Reading a nanobody's interface with an XdhC family protein

The target is an XdhC family protein from a Chloroflexota bacterium: MNATSIYNEIQSSLKKGERIAIATVVKTVGAAPCGVGTKMVVRADGTTYGSFSGPNIDGRVAHEALQAIQEGRTYVTHFHMDADQGEAVGSCGATLEVFIEILRPEPRLILARPPPG

The starting binder is a nanobody of 118 residues: QVQLQESGGGLVQPGGSLRLSCIASGRTIDNYKVGWFRQVPGKERTFVSGINPGGGGTYYVNSVKGRFTISRDRAKNTVYLQMNSLKPEDTAVYYCAAYSTRTPYDYWGQGTQVTVSS

Structure prediction before any mutation:
């Protein structure tokens, strides 16, 4: 996927008043099926845009992302990908370090507020 | 190793209720995050609800919030999904999964069918 497409999905969700999370791979260890910079958008309804290359990893990311949305916290976490379950390339498995950030819709009245001082 | 088995699926009318169970064997899943996921044929599996270890919280997608409740029974090594006010769009195969950032392995069940139809 390209940056323009993911930006449009982010913008569309925020215009609908939805809270979303963006999960970004910031480091890989081992034979990961996706690279640093790969992103997923996770919406509050659990749907996603983008993929870390499988329904198992994508589902775990969605769980963490919904936790981030509900708790209002941006954080970094890790996901192990098991070669025996077909998640990683080769025989050794992989680990993804993933940055999960939340985006909140801004009501138009809030856009008129002066910035904090 | 951990083996997960879902049960409690079935056919139910709109507005009805079901309770799904995710029963673990092998070792305790008390320290695992447990999630419920659902899949409609031809579509990707999507997250429904999750529960963190140690009372660390419960999480729901918006379409089920207020209708579904996830809970954990540590004595039975089981996680439940209570599904109330069921709608036809809840029809899917439901899977549970247990995973942790502290271990290299995730575990998945085989799935249980939930069908909501008049």
């Amino acid at each position: 996927m390209n940056a323009t497409s993911i930006y449009n999905e982010i913008q569309s969700s925020l215009k609908k008043g939805e809270r979303i999370a963006i999960a970004t791979v910031v480091k890989t260890v081992g034979a990961a099926p996706c690279g640093v910079g790969t992103k997923m958008v996770v919406r509050a309804d659990g749907t996603t845009y983008g993929s870390f290359s499988g329904p198992n990893i994508d589902g775990r990311v969605a769980h963490e992302a919904l936790q981030a949305i509900q708790e209002g916290r941006t954080y970094v976490t890790h996901f192990h990908m098991d070669a025996d379950q077909g998640e990683a390339v080769g025989s050794c498995g992989a680990t993804l370090e993933v940055f999960i950030e939340i985006l909140r819709p801004e009501p138009r009245l809030i856009l008129a507020r002066p910035p904090p001082g | 190793q951990v083996q997960l088995q879902e049960s409690g699926g079935g056919l139910v009318q709109p507005g009805g209720s079901l309770r799904l169970s995710c029963i673990a064997s092998g070792r305790t899943i008390d320290n695992y995050k447990v999630g419920w996921f659902r899949q409609v044929p031809g579509k990707e599996r999507t997250f429904v609800s999750g529960i963190n270890p140690g009372g660390g919280g419960t999480y729901y997608v918006n379409s089920v919030k207020g209708r579904f409740t996830i809970s954990r029974d540590r004595a039975k090594n089981t996680v439940y999904l209570q599904m109330n006010s069921l709608k036809p769009e809840d029809t899917a195969v439901y899977y549970c999964a247990a995973y942790s950032t502290r271990t290299p392995y995730d575990y998945w069940g085989q799935g249980t069918q939930v069908t909501v139809s008049s």

The site centers on a helical stretch of the target that includes Asn56, Gly59, Arg60, Ala62, His63, Glu64, Leu66, Gln67 and Gln70. It is flanked by Ala44, Asp45 and Gly46, and by a strand and loop carrying Thr77, His78, His80 and Asp82. The nanobody meets it with both framework and CDR loops. Numbering is sequential along each chain, with no antibody scheme applied.

All structures and outcomes here come from computation, so real binding may differ. Each mutant is made from and compared with the working design, the best so far, which is initially the starting binder.

With Thr101→Leu in CDR3, does the binder become less sticky toward the target? Yes, it is predicted to be far less sticky. The backbone of Thr101 hydrogen bonds to the target's His80, whereas the mutant has no reliable docked position. A larger, greasy side chain may fit poorly beside this polar strand, though no new contacts are available to confirm that.

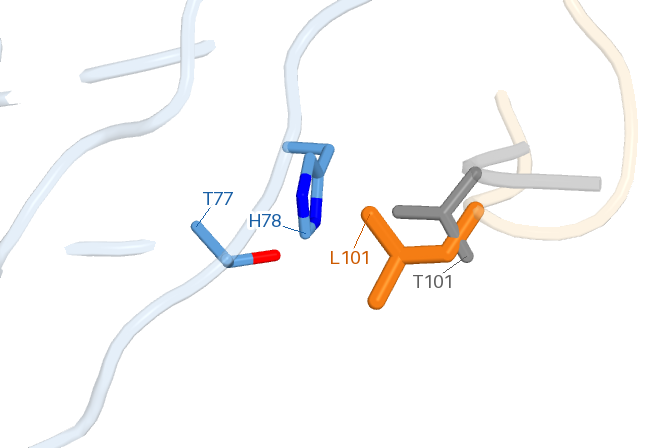
Thr101→Leu near the target's Thr77 and His78, with the old side chain gray, the new one orange and target residues blue. In every panel, a dashed line is a polar contact in that particular model; the text goes by what most predictions agree on, which may be fewer bonds.

If the binder carried Gly56→Ala in CDR2 and Tyr105→Phe in CDR3, would binding get stronger? No, it is expected to stay about the same. Position 56 makes no consistent target contact as either residue. Tyr105 rests against the target's Asp82, which phenylalanine only grazes, so that contact and the tyrosine hydroxyl seem to matter little. Neither edit is kept.

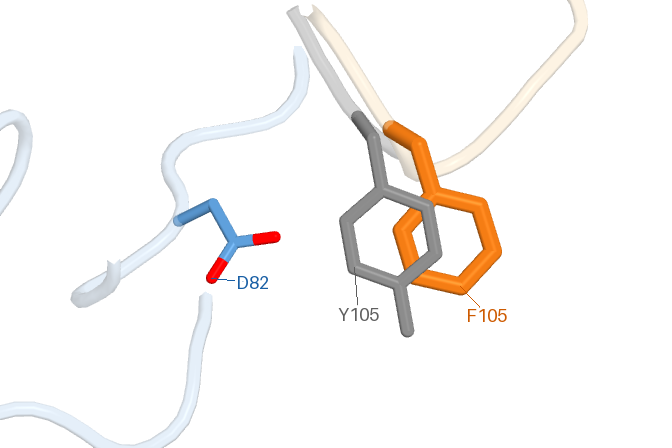
Tyr105→Phe beside the target's Asp82.

Do Tyr59→Val in CDR2 and Tyr105→Pro together reduce affinity? No, they raise predicted affinity, and both enter the working design. Tyr59 lies against the target's Gln67 and Gln70 and hydrogen bonds to Glu71. Valine gives up that bond and settles against Leu66 and Gln67, a plausible hydrophobic fit. Proline hardly reaches the target's Asp82 but may stiffen CDR3. Since the edits arrive together, neither can take the credit alone.

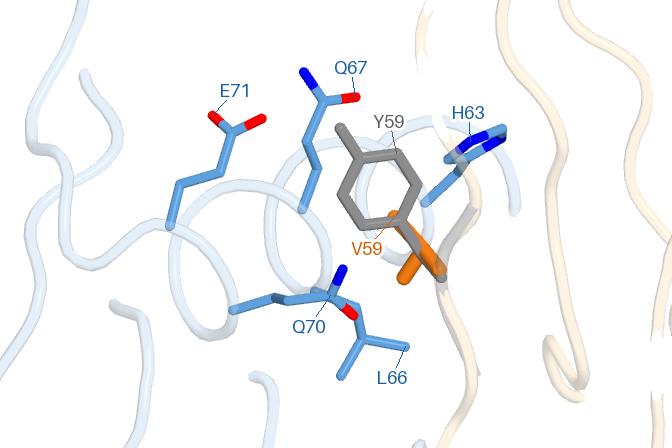
Tyr59→Val with the target's His63, Leu66, Gln67, Gln70 and Glu71.

Does Val59→Leu weaken or strengthen binding? It weakens modelled binding, so valine stays. Leucine retains the contacts with the target's Leu66 and Gln67 and adds His63 and Gln70. Touching more residues therefore does not explain the result. Perhaps the longer side chain sits less comfortably against the helix than compact valine does.

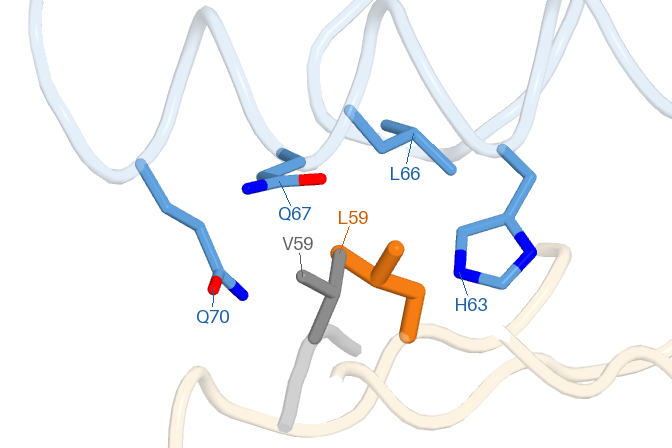
Val59→Leu against the target's His63, Leu66, Gln67 and Gln70.

Is Tyr99→Thr in CDR3 worth synthesizing if the goal is tighter binding? No, it is predicted to bind much worse. Tyr99 lies against the target's Arg60 and His63 and hydrogen bonds to His63. With threonine, no convincing complex emerges. Threonine has a hydroxyl too, but probably lacks the reach and broad ring surface to serve these two residues.

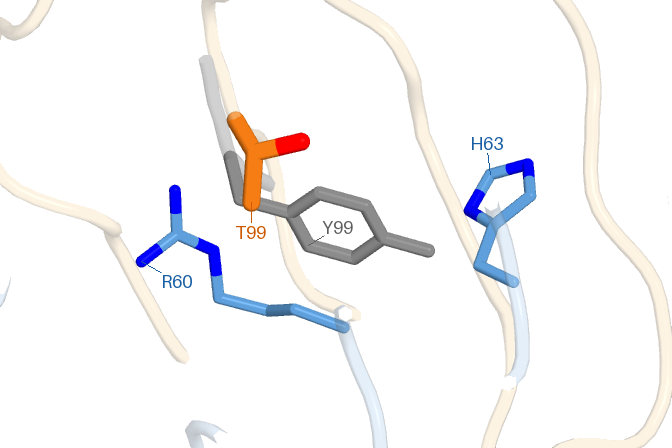
Tyr99→Thr near the target's Arg60 and His63.

Is Gly50→Lys in CDR2, combined with Tyr99→Arg, likely to harm binding? Yes, the predicted harm is large, and the binder's placement becomes uncertain. Gly50 just brushes the target's His63, so lysine may be crowded there. Arginine removes the tyrosine ring and could bring positive charge near the target's Arg60. Either edit, or both, could be responsible.

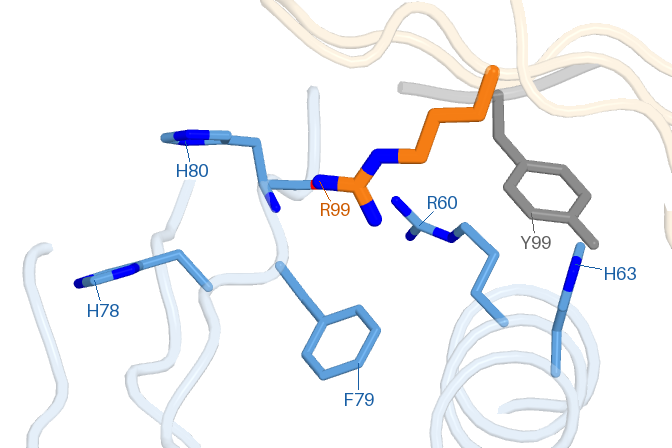
Tyr99→Arg, with the mutant laid onto the earlier design's pose, near the target's Arg60, His63, His78, Phe79 and His80.

With Tyr99→Ser, does the binder become less sticky? Yes, far less in the prediction. Tyrosine's contacts with the target's Arg60 and His63 give way to a complex too uncertain to interpret. Like threonine, serine offers a hydroxyl close to the backbone, which apparently cannot replace one carried on an aromatic ring.

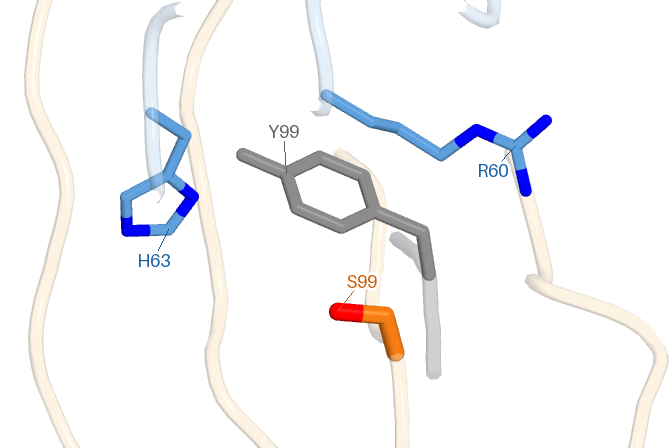
Tyr99→Ser near the target's Arg60 and His63.

If the binder carried Val34→Asn in CDR1, would binding get stronger? No, computed binding is about the same, and the edit is set aside. Both residues make only glancing contact with the target's His63. The binder's Thr101 picks up a contact with the target's His78, without evident benefit. Position 34 usually faces a nanobody's core, which may explain why the interface responds so little.

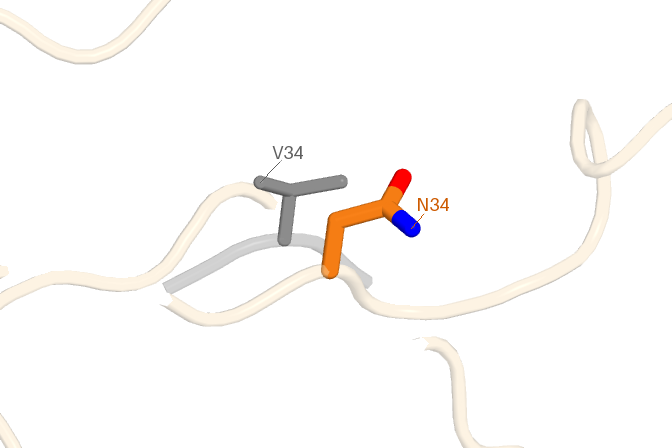
Val34→Asn, with no target residue close enough to be drawn.

Does Ile51→Phe in CDR2 reduce affinity? No, predicted affinity is essentially unchanged, and isoleucine remains. Isoleucine skims the target's His63, while phenylalanine skims both His63 and Gln67. The target's Gln67 loses its hydrogen bond with the binder's Lys33 and gains one with the backbone of the binder's Gly57, an exchange that may roughly cancel out.

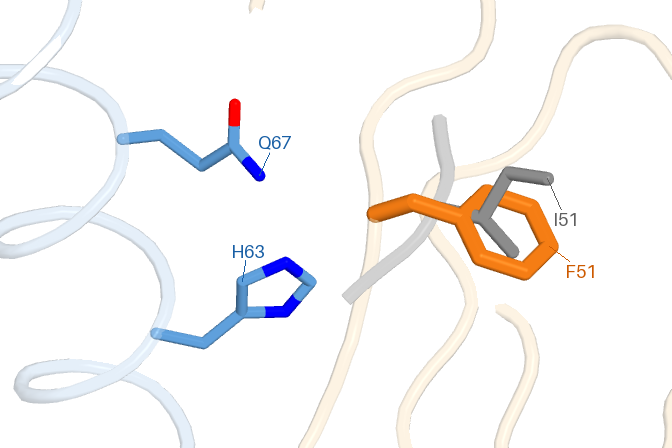
Ile51→Phe near the target's His63 and Gln67.

Does Thr103→Phe in CDR3 weaken or strengthen binding? It strengthens predicted binding and joins the working design. Both residues have only marginal contact with the target's His80, so direct packing does not account for the gain. A backbone hydrogen bond appears between the binder's Asp106 and the target's Gln85, suggesting that the ring acts indirectly by shaping CDR3.

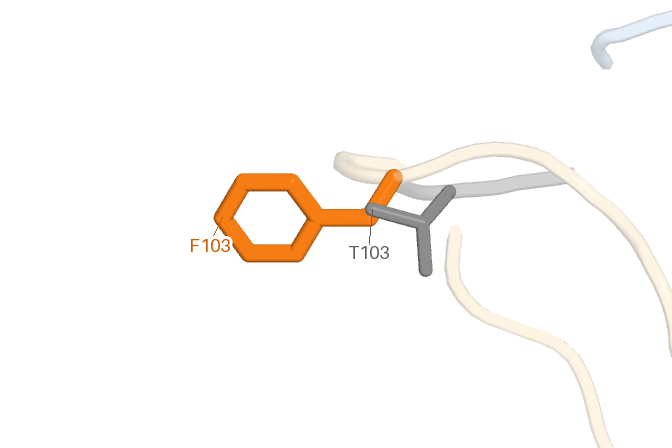
Thr103→Phe, with no target residue near enough to appear.

Is a mutant with Thr101→Asn and Pro105→Thr worth synthesizing for tighter binding? Probably not, as predicted binding barely moves. Both positions start with only faint contacts. Asn101 hydrogen bonds to the target's Glu64 and Thr77 and, through its backbone, His80, while Thr105 bonds to Asp82 and leans on Gln85. The binder's Asn52 also gains a bond to the target's His63, but its Pro104 comes away from His80. The new bonds may merely replace bonds to water. Neither edit is kept.

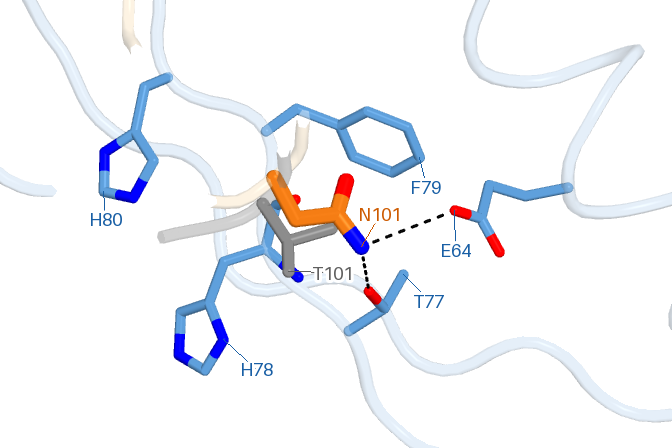
Thr101→Asn with the target's Glu64, Thr77, His78, Phe79 and His80.

Is Tyr99→Asn likely to harm binding? Yes, it is predicted to be very harmful. Asparagine still meets the target's Arg60 but loses both the packing and the hydrogen bond with His63. The binder's Phe47 also parts from the target's Ala62, and its Val59 from His63. These wider losses suggest that tyrosine helps seat the whole binder on the helix.

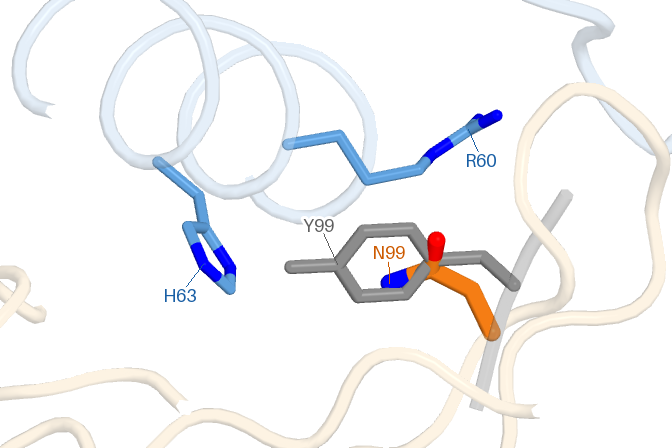
Tyr99→Asn near the target's Arg60 and His63.

With Val59→Leu, now alongside Phe103, does the binder become less sticky? Yes, it is again predicted to be less sticky. Here valine touches the target's His63, Leu66, Gln67 and Gln70, and leucine keeps only His63 and Gln67. The binder's Phe47 and Asn62 lose contact with the target's Ala62 and Ala44 respectively, and its Thr58 loses a backbone bond to Gln70. Two setbacks with different contacts suggest that leucine's shape suits this spot less well.

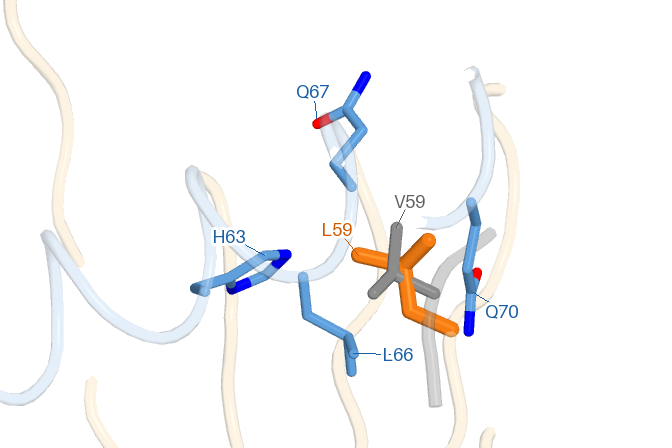
Val59→Leu beside the target's His63, Leu66, Gln67 and Gln70.

If the binder carried Tyr99→Thr and Asp106→Tyr in CDR3, would binding get stronger? No, it is expected to weaken greatly. Thr99 leaves the target's Arg60 and His63 and only grazes Glu64. Tyr106 gives up aspartate's salt bridge to Arg60 and its bond to His80, bonding instead to His63 and Glu64. The binder shifts, gaining some framework contacts while its Asn62 detaches from the target's Ala44. Tyr99→Thr is already very costly alone, and a tyrosine at 106 does not rescue it.

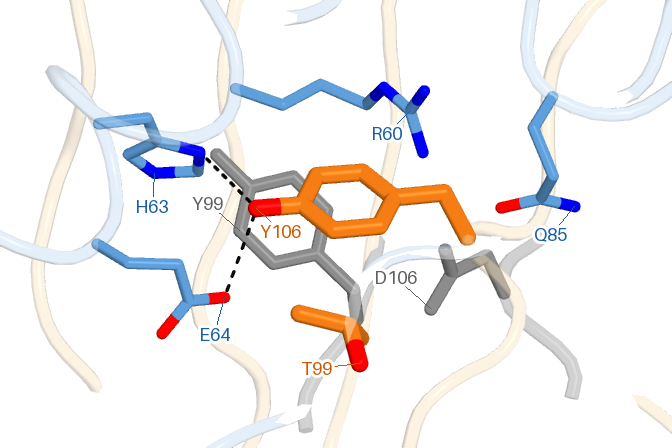
Asp106→Tyr and Tyr99→Thr, with the old binder laid onto the new pose, near the target's Arg60, His63, Glu64 and Gln85.

Does Asp106→Asn reduce affinity? No, it raises predicted affinity and is carried forward. Aspartate forms a salt bridge with the target's Arg60 and hydrogen bonds with His80 and Gln85, but lies close to the like charge of Glu87. Asparagine trades all this for a hydrogen bond to the backbone of His80. Removing a negative charge beside an acidic loop plausibly outweighs the lost salt bridge, and the amide can donate a hydrogen bond where a carboxylate cannot.

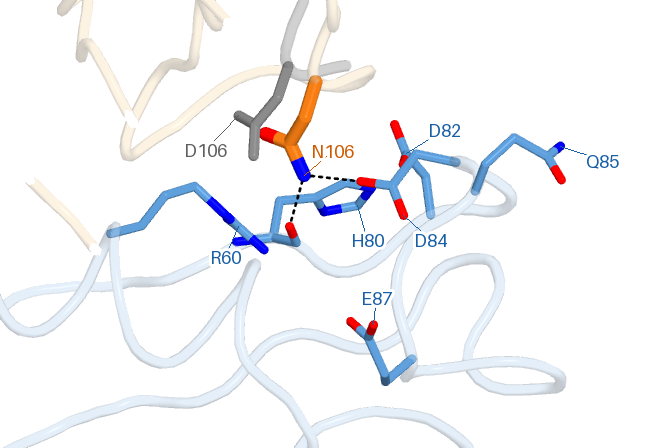
Asp106→Asn with the target's Arg60, His80, Asp82, Asp84, Gln85 and Glu87.

Does Pro104→Thr in CDR3 weaken or strengthen binding? Neither, as modelled binding holds about steady, and proline is retained. Both residues rest against the target's His80, so this contact does not seem to require proline's ring. The binder's Asn106 and Trp108 gain contacts with the target's Asp82 and Gln85 respectively, with no clear return.

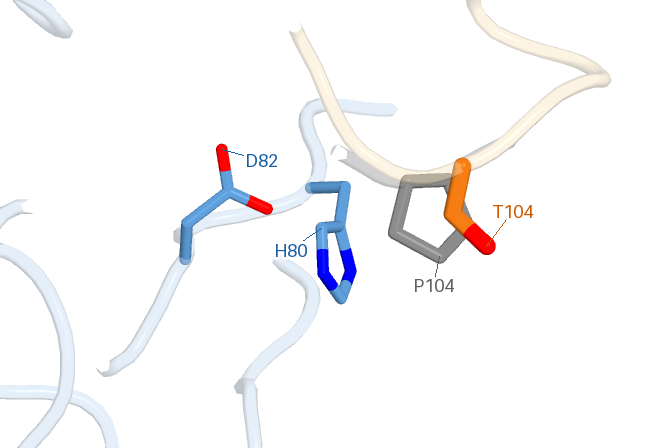
Pro104→Thr near the target's His80 and Asp82.

Is Val34→Leu worth synthesizing for tighter binding? Probably not, since predicted binding looks unchanged, and valine stays. Leucine, like valine, scarcely contacts the target's His63. Together with the asparagine result, this suggests that neither polarity nor a little extra bulk here matters much to the interface.

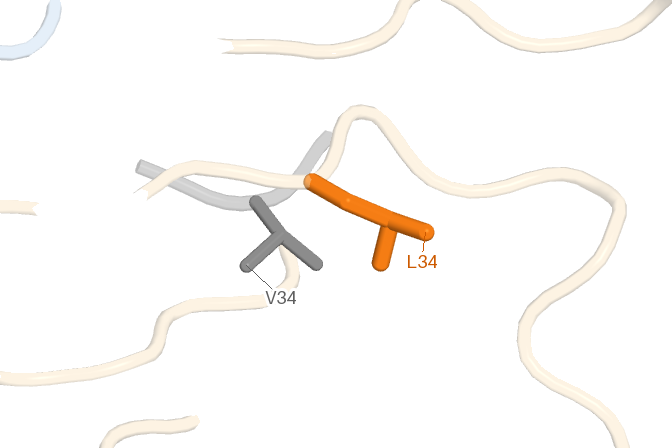
Val34→Leu, with no target residue in drawing range.

The best design overall carries Tyr59→Val, Thr103→Phe, Tyr105→Pro and Asp106→Asn. It is predicted to bind far better than the starting nanobody, and its interface is modelled with confidence. Its sequence is: QVQLQESGGGLVQPGGSLRLSCIASGRTIDNYKVGWFRQVPGKERTFVSGINPGGGGTVYVNSVKGRFTISRDRAKNTVYLQMNSLKPEDTAVYYCAAYSTRFPPNYWGQGTQVTVSS

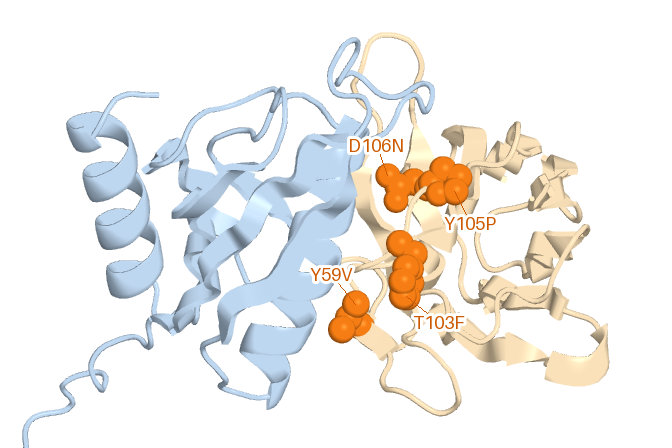
The whole final complex, with the target pale blue, the binder pale orange and side chains that differ from the start shown as orange spheres.

The predictions favor a binder anchored on the target's helix, above all by Tyr99 against Arg60 and His63. Every mutant lacking that tyrosine fares far worse. They also favor compact valine at 59, against the target's His63, Leu66, Gln67 and Gln70, and a neutral amide at 106, bonded to the backbone of His80. Phenylalanine at 103 appears to help indirectly, while proline at 105 is supported only as a partner of Val59.

Other contacts persist in the final model, though no edit tests them. The binder's Phe37 and Phe47 lay aromatic surface on the helix, its Lys33 pairs with the target's Glu64, and its Lys33 and Asn52 hydrogen bond to Gln67. At the edges, the binder's Val61 and Asn62 meet the target's Asp45, and its Trp108 meets Asn56.

The predictions argue against small polar replacements for Tyr99, leucine at 59 or 101, and negative charge at 106. The edits tried at binder positions 34, 51, 56 and 104 offer little, and extra hydrogen bonds or contacts alone are no assurance of tighter predicted binding.